# Side-chain swaps in a nanobody against a Ligilactobacillus phosphatase domain

The target was a phosphotyrosine protein phosphatase I domain-containing protein from Ligilactobacillus.

Target sequence: MNIAFVCIQNSCRSQIAEAFGKKYFPDTINCYSAGTNPANQINPRAIKIMNEKYHIDMTQKQYPKKISQLPPIDILVTMGCGIQCPYVSCKKLIEWNIEDPAEKDDQTFSKIIEQIKTNVTNLKSSVIVK

Starting nanobody, numbered sequentially along the chain: QVQLQESGGGLVQAGGSLRLSCAASGTISRINMAGWYRQAPGKERELVAGITSGGSTNYADSVKGRFTISRDNAKNTVYLQMNSLKPEDTAVYYCAVYQRPPNGPNTYDAYWGQGTQVTVSS

Computed backbone of the complex, before any changes:
Amino acid sequence: MNIAFVCIQNSCRSQIAEAFGKKYFPDTINCYSAGTNPANQINPRAIKIMNEKYHIDMTQKQYPKKISQLPPIDILVTMGCGIQCPYVSCKKLIEWNIEDPAEKDDQTFSKIIEQIKTNVTNLKSSVIVK
Amino acid sequence: QVQLQESGGGLVQAGGSLRLSCAASGTISRINMAGWYRQAPGKERELVAGITSGGSTNYADSVKGRFTISRDNAKNTVYLQMNSLKPEDTAVYYCAVYQRPPNGPNTYDAYWGQGTQVTVSS
Repeated sequence: MNIAFVCIQNSCRSQIAEAFGKKYFPDTINCYSAGTNPANQINPRAIKIMNEKYHIDMTQKQYPKKISQLPPIDILVTMGCGIQCPYVSCKKLIEWNIEDPAEKDDQTFSKIIEQIKTNVTNLKSSVIVK
Repeated sequence: QVQLQESGGGLVQAGGSLRLSCAASGTISRINMAGWYRQAPGKERELVAGITSGGSTNYADSVKGRFTISRDNAKNTVYLQMNSLKPEDTAVYYCAVYQRPPNGPNTYDAYWGQGTQVTVSS
């Protein structure tokens, strides 16, 4: 089963979701992320917080990439990109209305990361049950 | 059993117009979101036009001002009006429709048509 998290730049929200998916999902579920207009790098504030608070180094196996670089996807999760994101052929589409943290203070940024973690862990329960 | 039926494709001369239709039936009782995609030989599938559940539209830069997506929920149909067609618009066009289950949150079942060929001659 392949799950993809997609936002516009694939620098922050979708990268954080991929990291939590890789950590919490079983090996039978592959997690990816992509963007409609990828940035050059993962957001440095996201890298710092994920490493310091969650002990996840997103730079080892993750990078911003285009939607066209994704394998066939079963579940597509969009994160604040609207219809611009559902380019990928998929069986199910899930919209997460996650606020863009890029210009928010550190407290708000951390709350958004926790929201993403909660959504990923809830998705895990939904895809593994049965 | 057939969920989406595309129609309106065919051969047209450059500068001409076509209107693609995507009629949903069976388990697809309403259209929440929809999109038109195209794939030319040897190229990746690309979004041409999309319409959100709130009615906002977006278009690929290559078709802005020439193509218009619309939705008629009374007929359970999505349309793509294609004007000022160019040979570069030649592709197989696919409709995608997204339906939210009655008891589901922001989760959509995705449905895809088989595609309709559009050929624009010079």

All structures and binding effects described here were predicted by computation, not measured.

## 1. I51->P, Y98->D, T107->N

In the starting binder, I51 of CDR2 grazed target I83, while Y98 and T107 of CDR3 rested against target L93 and I94, respectively. This mutant was predicted to bind far more loosely than the start and was dropped.

It could not be placed reliably on the target. A charge beside a leucine or a backbone strained by proline could have been responsible, but the swaps were not tested separately.

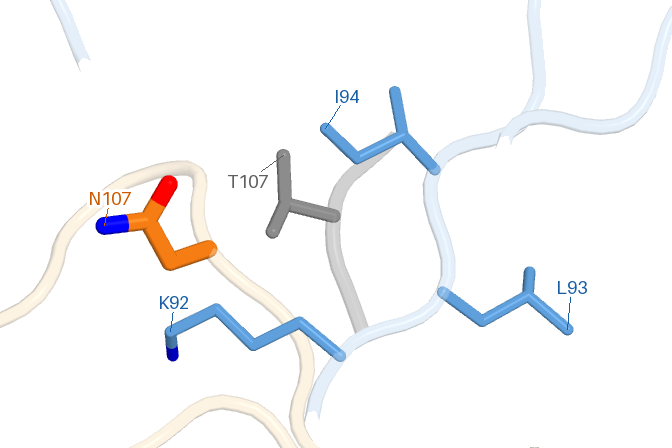
T107->N overlaid on the earlier pose near target K92, L93 and I94, with the old side chain gray, the new one orange and target residues blue. Here and below, any dashes link polar atoms that lie close in one sampled model; the description keeps to bonds found in a majority of the models.

## 2. T52->D

Binder T52, in CDR2, had no consistent contact with the target. In the model, T52->D seemed favorable to binding, and the mutant became the best design so far.

The aspartate only brushed target I83, too little contact to explain the gain.

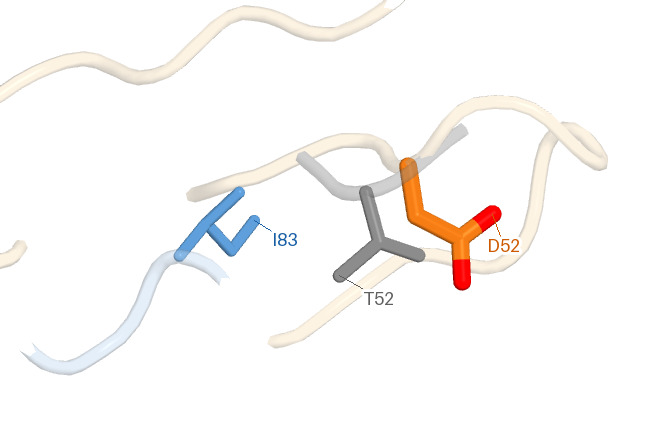
T52->D beside target I83.

## 3. M33->K, D52->N, G104->S, T107->I

Binder M33, in CDR1, lay against target I83, which binder D52 grazed. In CDR3, G104 had no regular partner and T107 leaned on target I94. Checked in silico, the combination looked like an upgrade, and all four swaps were kept.

K33 formed a salt bridge with target E95, I107 stayed against target I94, and N52 and S104 made no lasting contact. The charge pair and a better hydrophobic match at 107 were both plausible contributors, though neither was isolated here.

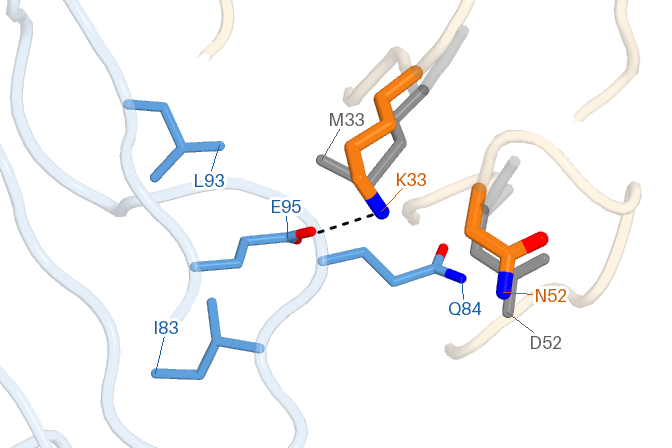
M33->K and D52->N with target I83, Q84, L93 and E95.

## 4. S56->P, N58->I, D109->E

In the binder's CDR2, S56 had no stable partner and N58 rested on target Q84; in CDR3, D109 formed a salt bridge with target K92. What these swaps produced was weaker predicted binding, so none was kept.

P56 stayed unengaged and I58 still met Q84, but E109 lost K92 and merely skimmed target K91. The longer side chain may have fitted poorly beside K92, although the CDR2 swaps could also have mattered.

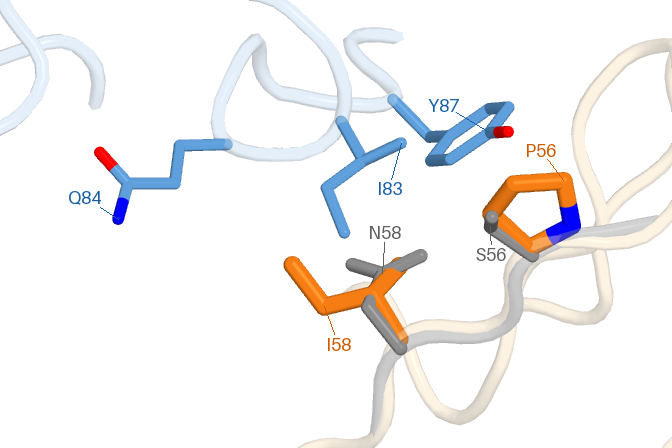
N58->I and S56->P near target I83, Q84 and Y87, with the old binder overlaid on the new pose.

## 5. G50->I, S56->K, Y108->P, D109->H

Binder G50 and S56, in CDR2, lacked regular contacts. In CDR3, Y108 shared a backbone hydrogen bond with target L93 and lay against L93 and E95, while D109 paired with target K92. The mutant was predicted to bind far more loosely than the best design so far and was discarded.

No dependable complex emerged. Proline lacks a backbone NH, so it may have disrupted the pairing with the target's strand, but the other swaps could have shared the blame.

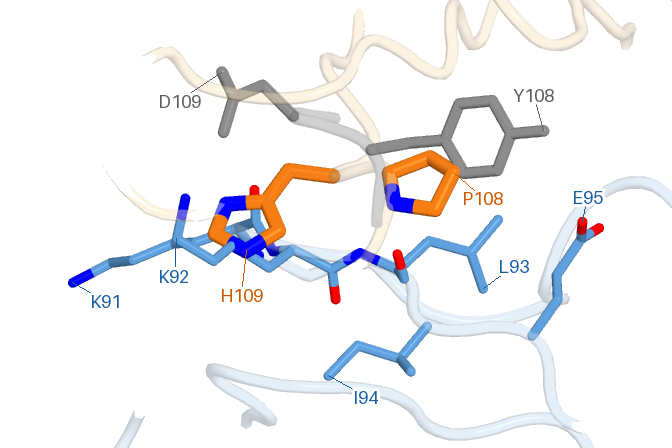
Y108->P and D109->H overlaid on the earlier pose, along target K91 through E95.

## 6. S56->A, I107->L, Y108->W

Binder S56 was unengaged, I107 sat against target I94, and Y108 contacted target L93 and E95. In the model, these swaps seemed strongly unfavorable to binding, and they were not retained.

A56 remained free, and L107 touched target K92 as well as I94. W108 preserved the tyrosine's contacts and added a hydrogen bond to E95. These contacts did not explain the loss; perhaps the new side-chain shapes fitted the strand less comfortably.

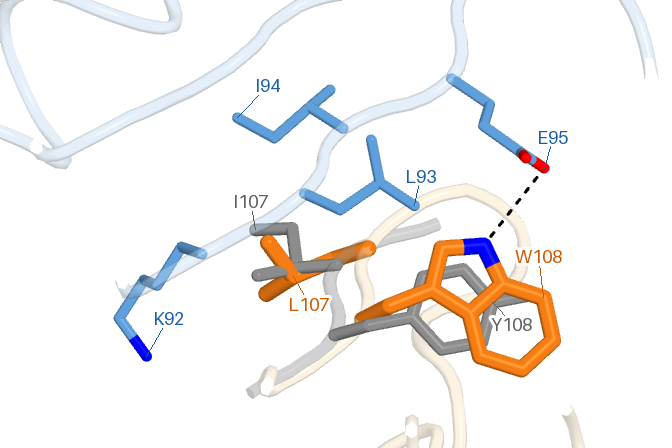
Y108->W and I107->L against target K92 through E95.

## 7. S56->G, N106->P, Y108->S

Binder S56 had no fixed partner, whereas N106 and Y108 in CDR3 bonded backbone to backbone with target E95 and L93, respectively. Checked in silico, the mutant looked like a major downgrade and was set aside.

Its position on the target was uncertain. Proline may have disturbed the backbone pairing, and serine could hardly have covered the surface that a tyrosine ring did.

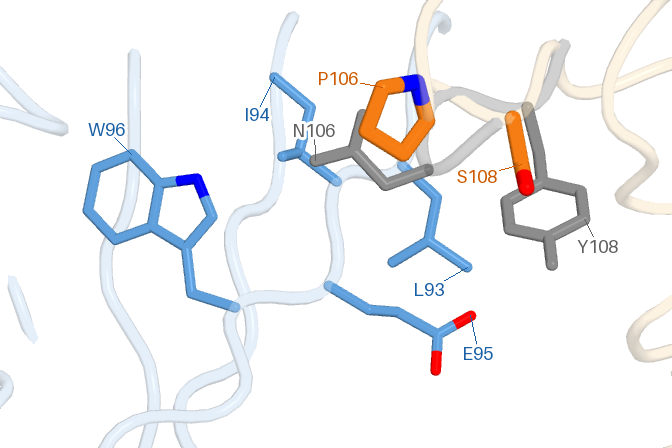
Y108->S and N106->P beside target L93 through W96.

## 8. S56->G, Q99->E, P101->V

Binder S56 in CDR2 and Q99 and P101 in CDR3 all lacked persistent target contacts. What the swaps produced was tighter predicted binding, and all three were carried forward.

V101 lightly touched target K92, while G56 and E99 stayed unengaged. The contacts left the gain unexplained, though a change in the loops' preferred shapes was possible.

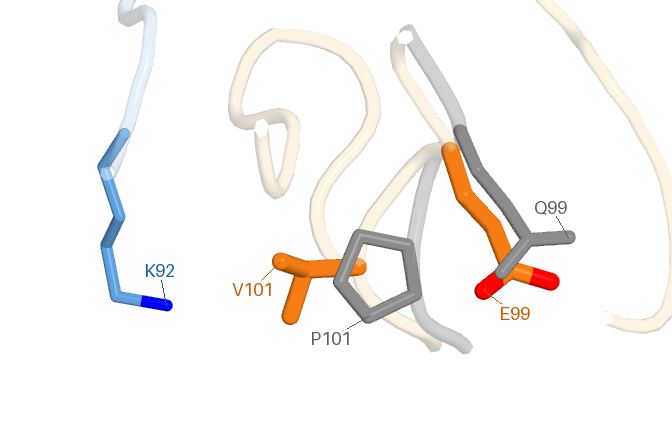
P101->V and Q99->E with target K92.

## 9. Y98->E, Y108->F, D109->I, A110->L

In the binder's CDR3, Y98 met target L93, Y108 met L93 and E95, and D109 paired with K92. Binder A110 nestled against target C90 and K91, sharing a backbone hydrogen bond with the latter. Predicted binding was far looser than for the best design so far, which stayed in place.

The model found no convincing binding arrangement. Charge beside L93 or crowding at 110 might have hurt. As in mutant 1, an acid at 98 accompanied a large loss without being tested alone.

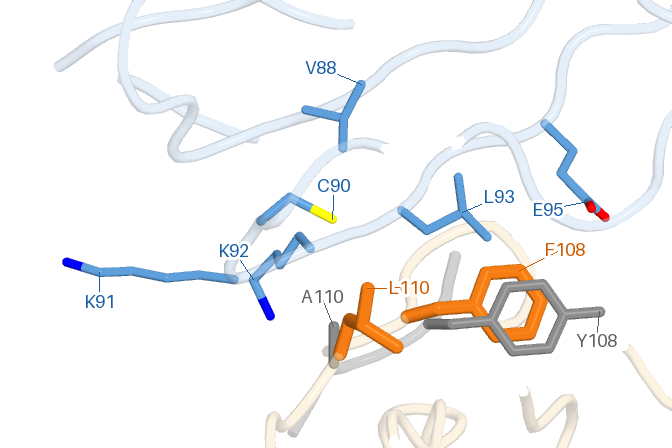
Y108->F and A110->L overlaid on the earlier pose near target C90, K91, L93 and E95.

## 10. D109->N

Binder D109 held a salt bridge with target K92. Placed in the best design so far, D109->N seemed favorable to predicted binding, and it was kept.

N109 hydrogen-bonded to K92 instead, and binder framework residue W112 lost a hydrogen bond to the backbone of target C90. A neutral amide costs less to pull away from water than a carboxylate, which may have outweighed the lost attraction while preserving the side chain's reach.

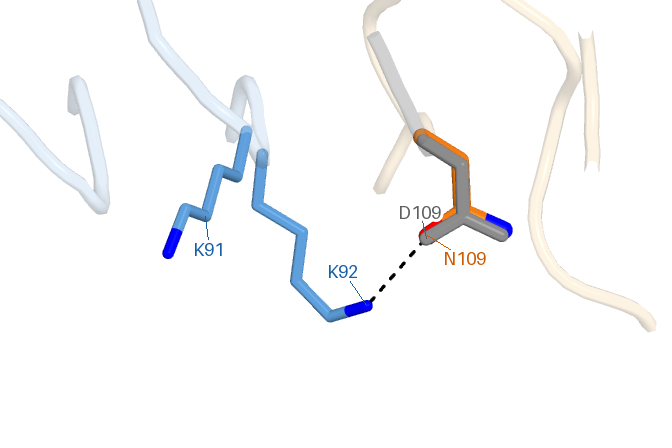
D109->N beside target K91 and K92.

## 11. K33->R

Binder K33 formed a salt bridge with target E95. Checked in silico, K33->R looked like a downgrade, so lysine stayed.

Arginine also bridged to E95, so the contacts did not account for the difference. Its broader head group may have suited the space less well.

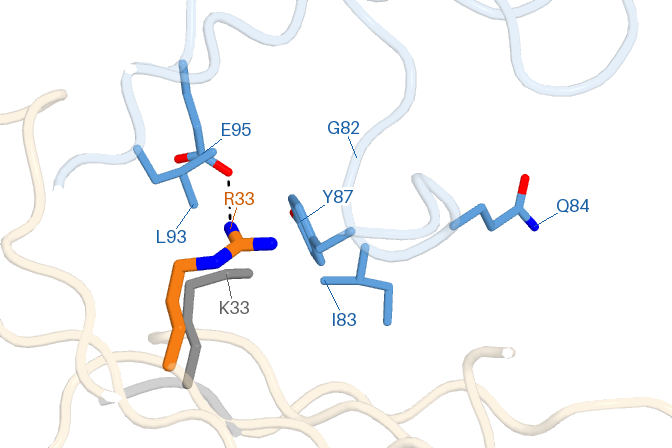
K33->R among target I83, Q84, Y87, L93 and E95.

## 12. V101->P, I107->T, N109->D

Binder V101 by now had no consistent contact, I107 lay on target I94, and N109 hydrogen-bonded to target K92. Restoring the three starting residues produced much weaker predicted binding, and the mutant was rejected.

P101 was unengaged, T107 touched K92 and I94, and D109 regained its salt bridge. Binder W112 also recovered its bond to target C90. Undoing the gain at 109 probably contributed, and the more polar threonine may have been a poorer partner for I94.

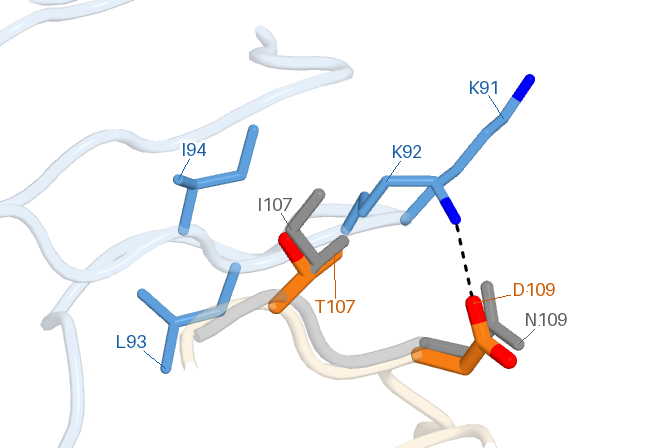
I107->T and N109->D along target K91 through I94.

## 13. I107->F

Binder I107 rested against target I94. The mutant was predicted to bind far more loosely than the best design so far, and isoleucine was retained.

F107 reached target L123 as well as I94, and binder framework residue L47 gained contact with target Q84. However, binder N106 lost a hydrogen bond to the backbone of target E95. The bulky ring may have nudged CDR3 out of alignment with the strand.

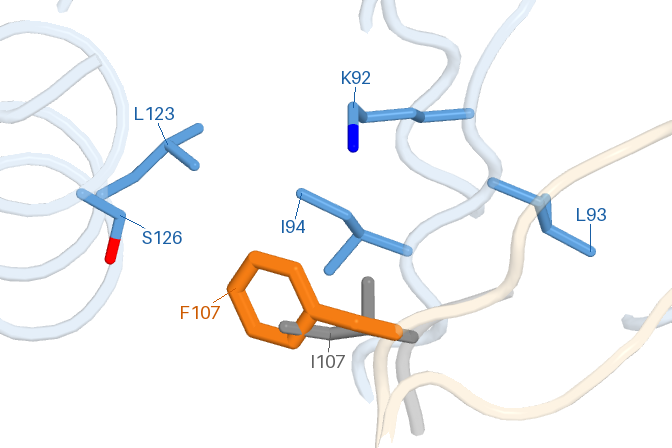
I107->F with target K92, L93, I94, L123 and S126.

## 14. Y108->R

Binder Y108 lay across target L93 and E95, its backbone bonded to that of L93. In the model, Y108->R seemed highly unfavorable to binding, and it was dropped.

No trustworthy placement was found. Since arginine can make the same backbone bond, this single swap suggested that the side chain mattered, probably because a flat ring covered L93 better than a flexible, charged chain.

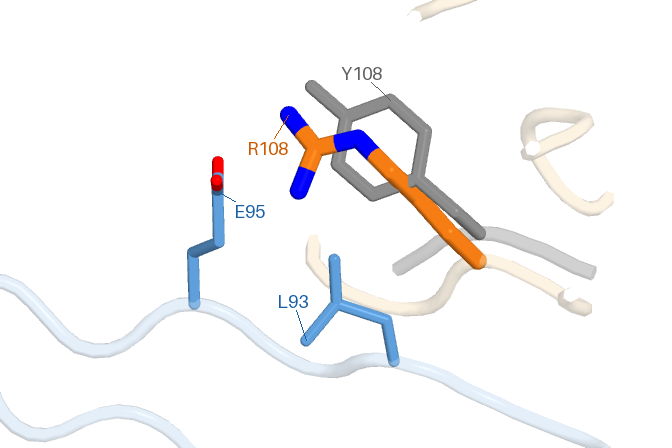
Y108->R overlaid on the earlier pose beside target L93 and E95.

## 15. I107->A

Binder I107 made hydrophobic contact with target I94. Checked in silico, I107->A looked like a downgrade and was not kept.

A107 only grazed target L93 and I94. Binder N106 lost a hydrogen bond to the target's E95 backbone, and binder N109 lost its bond to target K92. Together with mutant 13, this suggested that a medium-sized side chain here steadied its neighbors, with excess bulk costlier than too little.

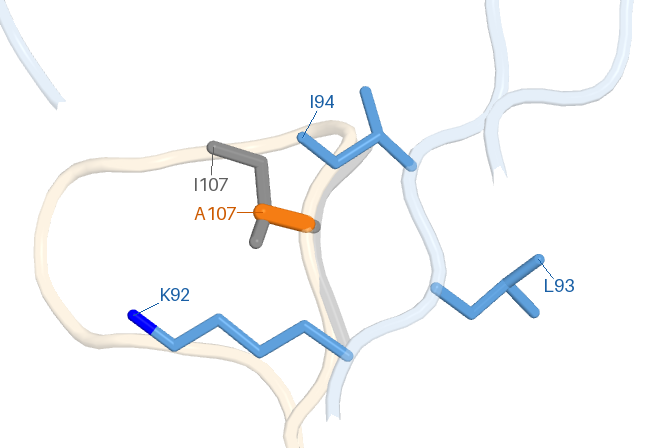
I107->A beside target K92, L93 and I94.

## 16. N32->D, N52->S, G54->S, N109->D

Binder N32 in CDR1 and G54 in CDR2 had no regular partners, N52 brushed target Q84, and N109 hydrogen-bonded to target K92. What these swaps produced was weaker predicted binding, and they were discarded.

D32, S52 and S54 made no lasting contact, while D109 restored the salt bridge. The result agreed with a preference for asparagine at 109, although the other swaps may have played a part.

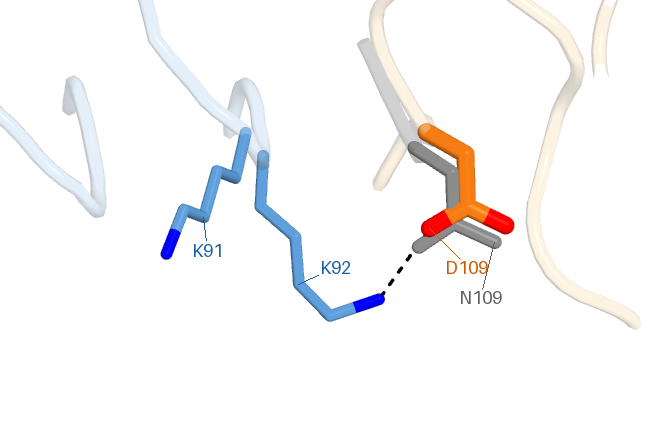
N109->D near target K91 and K92.

## The final design and what the predictions favored

Mutant 10 was the best overall, with a confidently modelled interface and far better predicted binding than the start. Relative to the start, it carried M33->K, T52->N, S56->G, Q99->E, P101->V, G104->S, T107->I and D109->N.

Final sequence: QVQLQESGGGLVQAGGSLRLSCAASGTISRINKAGWYRQAPGKERELVAGINSGGGTNYADSVKGRFTISRDNAKNTVYLQMNSLKPEDTAVYYCAVYERVPNSPNIYNAYWGQGTQVTVSS

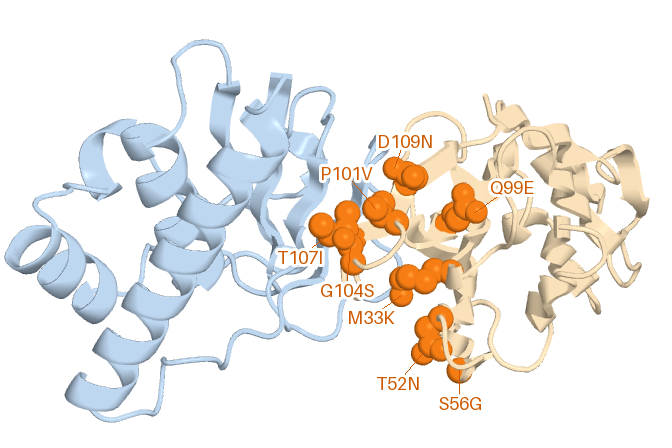
The final complex, with the target pale blue, the binder pale orange and side chains that differ from the start as orange spheres.

The predictions favored a CDR3 running along the target's strand, with binder N106, Y108 and A110 bonded backbone to backbone with target E95, L93 and K91, respectively. They preferred a medium, branched hydrophobic residue, isoleucine, at 107 against target I94, tyrosine at 108 over target L93 and E95, and a neutral amide at 109 facing target K92. At 33, lysine was favored over arginine for the salt bridge to target E95. Binder Y98 against target L93 and the small A110 against target C90 were also retained, though neither was varied alone.

Framework residues, never swapped, completed the modelled interface: binder Y37 met target C85 through Y87, binder E44 hydrogen-bonded to target S68, and binder W112 covered target Y87 through S89.

The predictions argued against phenylalanine or alanine at binder 107 and arginine at 108. Less directly, the combined swaps warned against proline at 106 or 108 and an acid at 98. Preserving the fit along the target's strand appeared to matter more than adding contacts.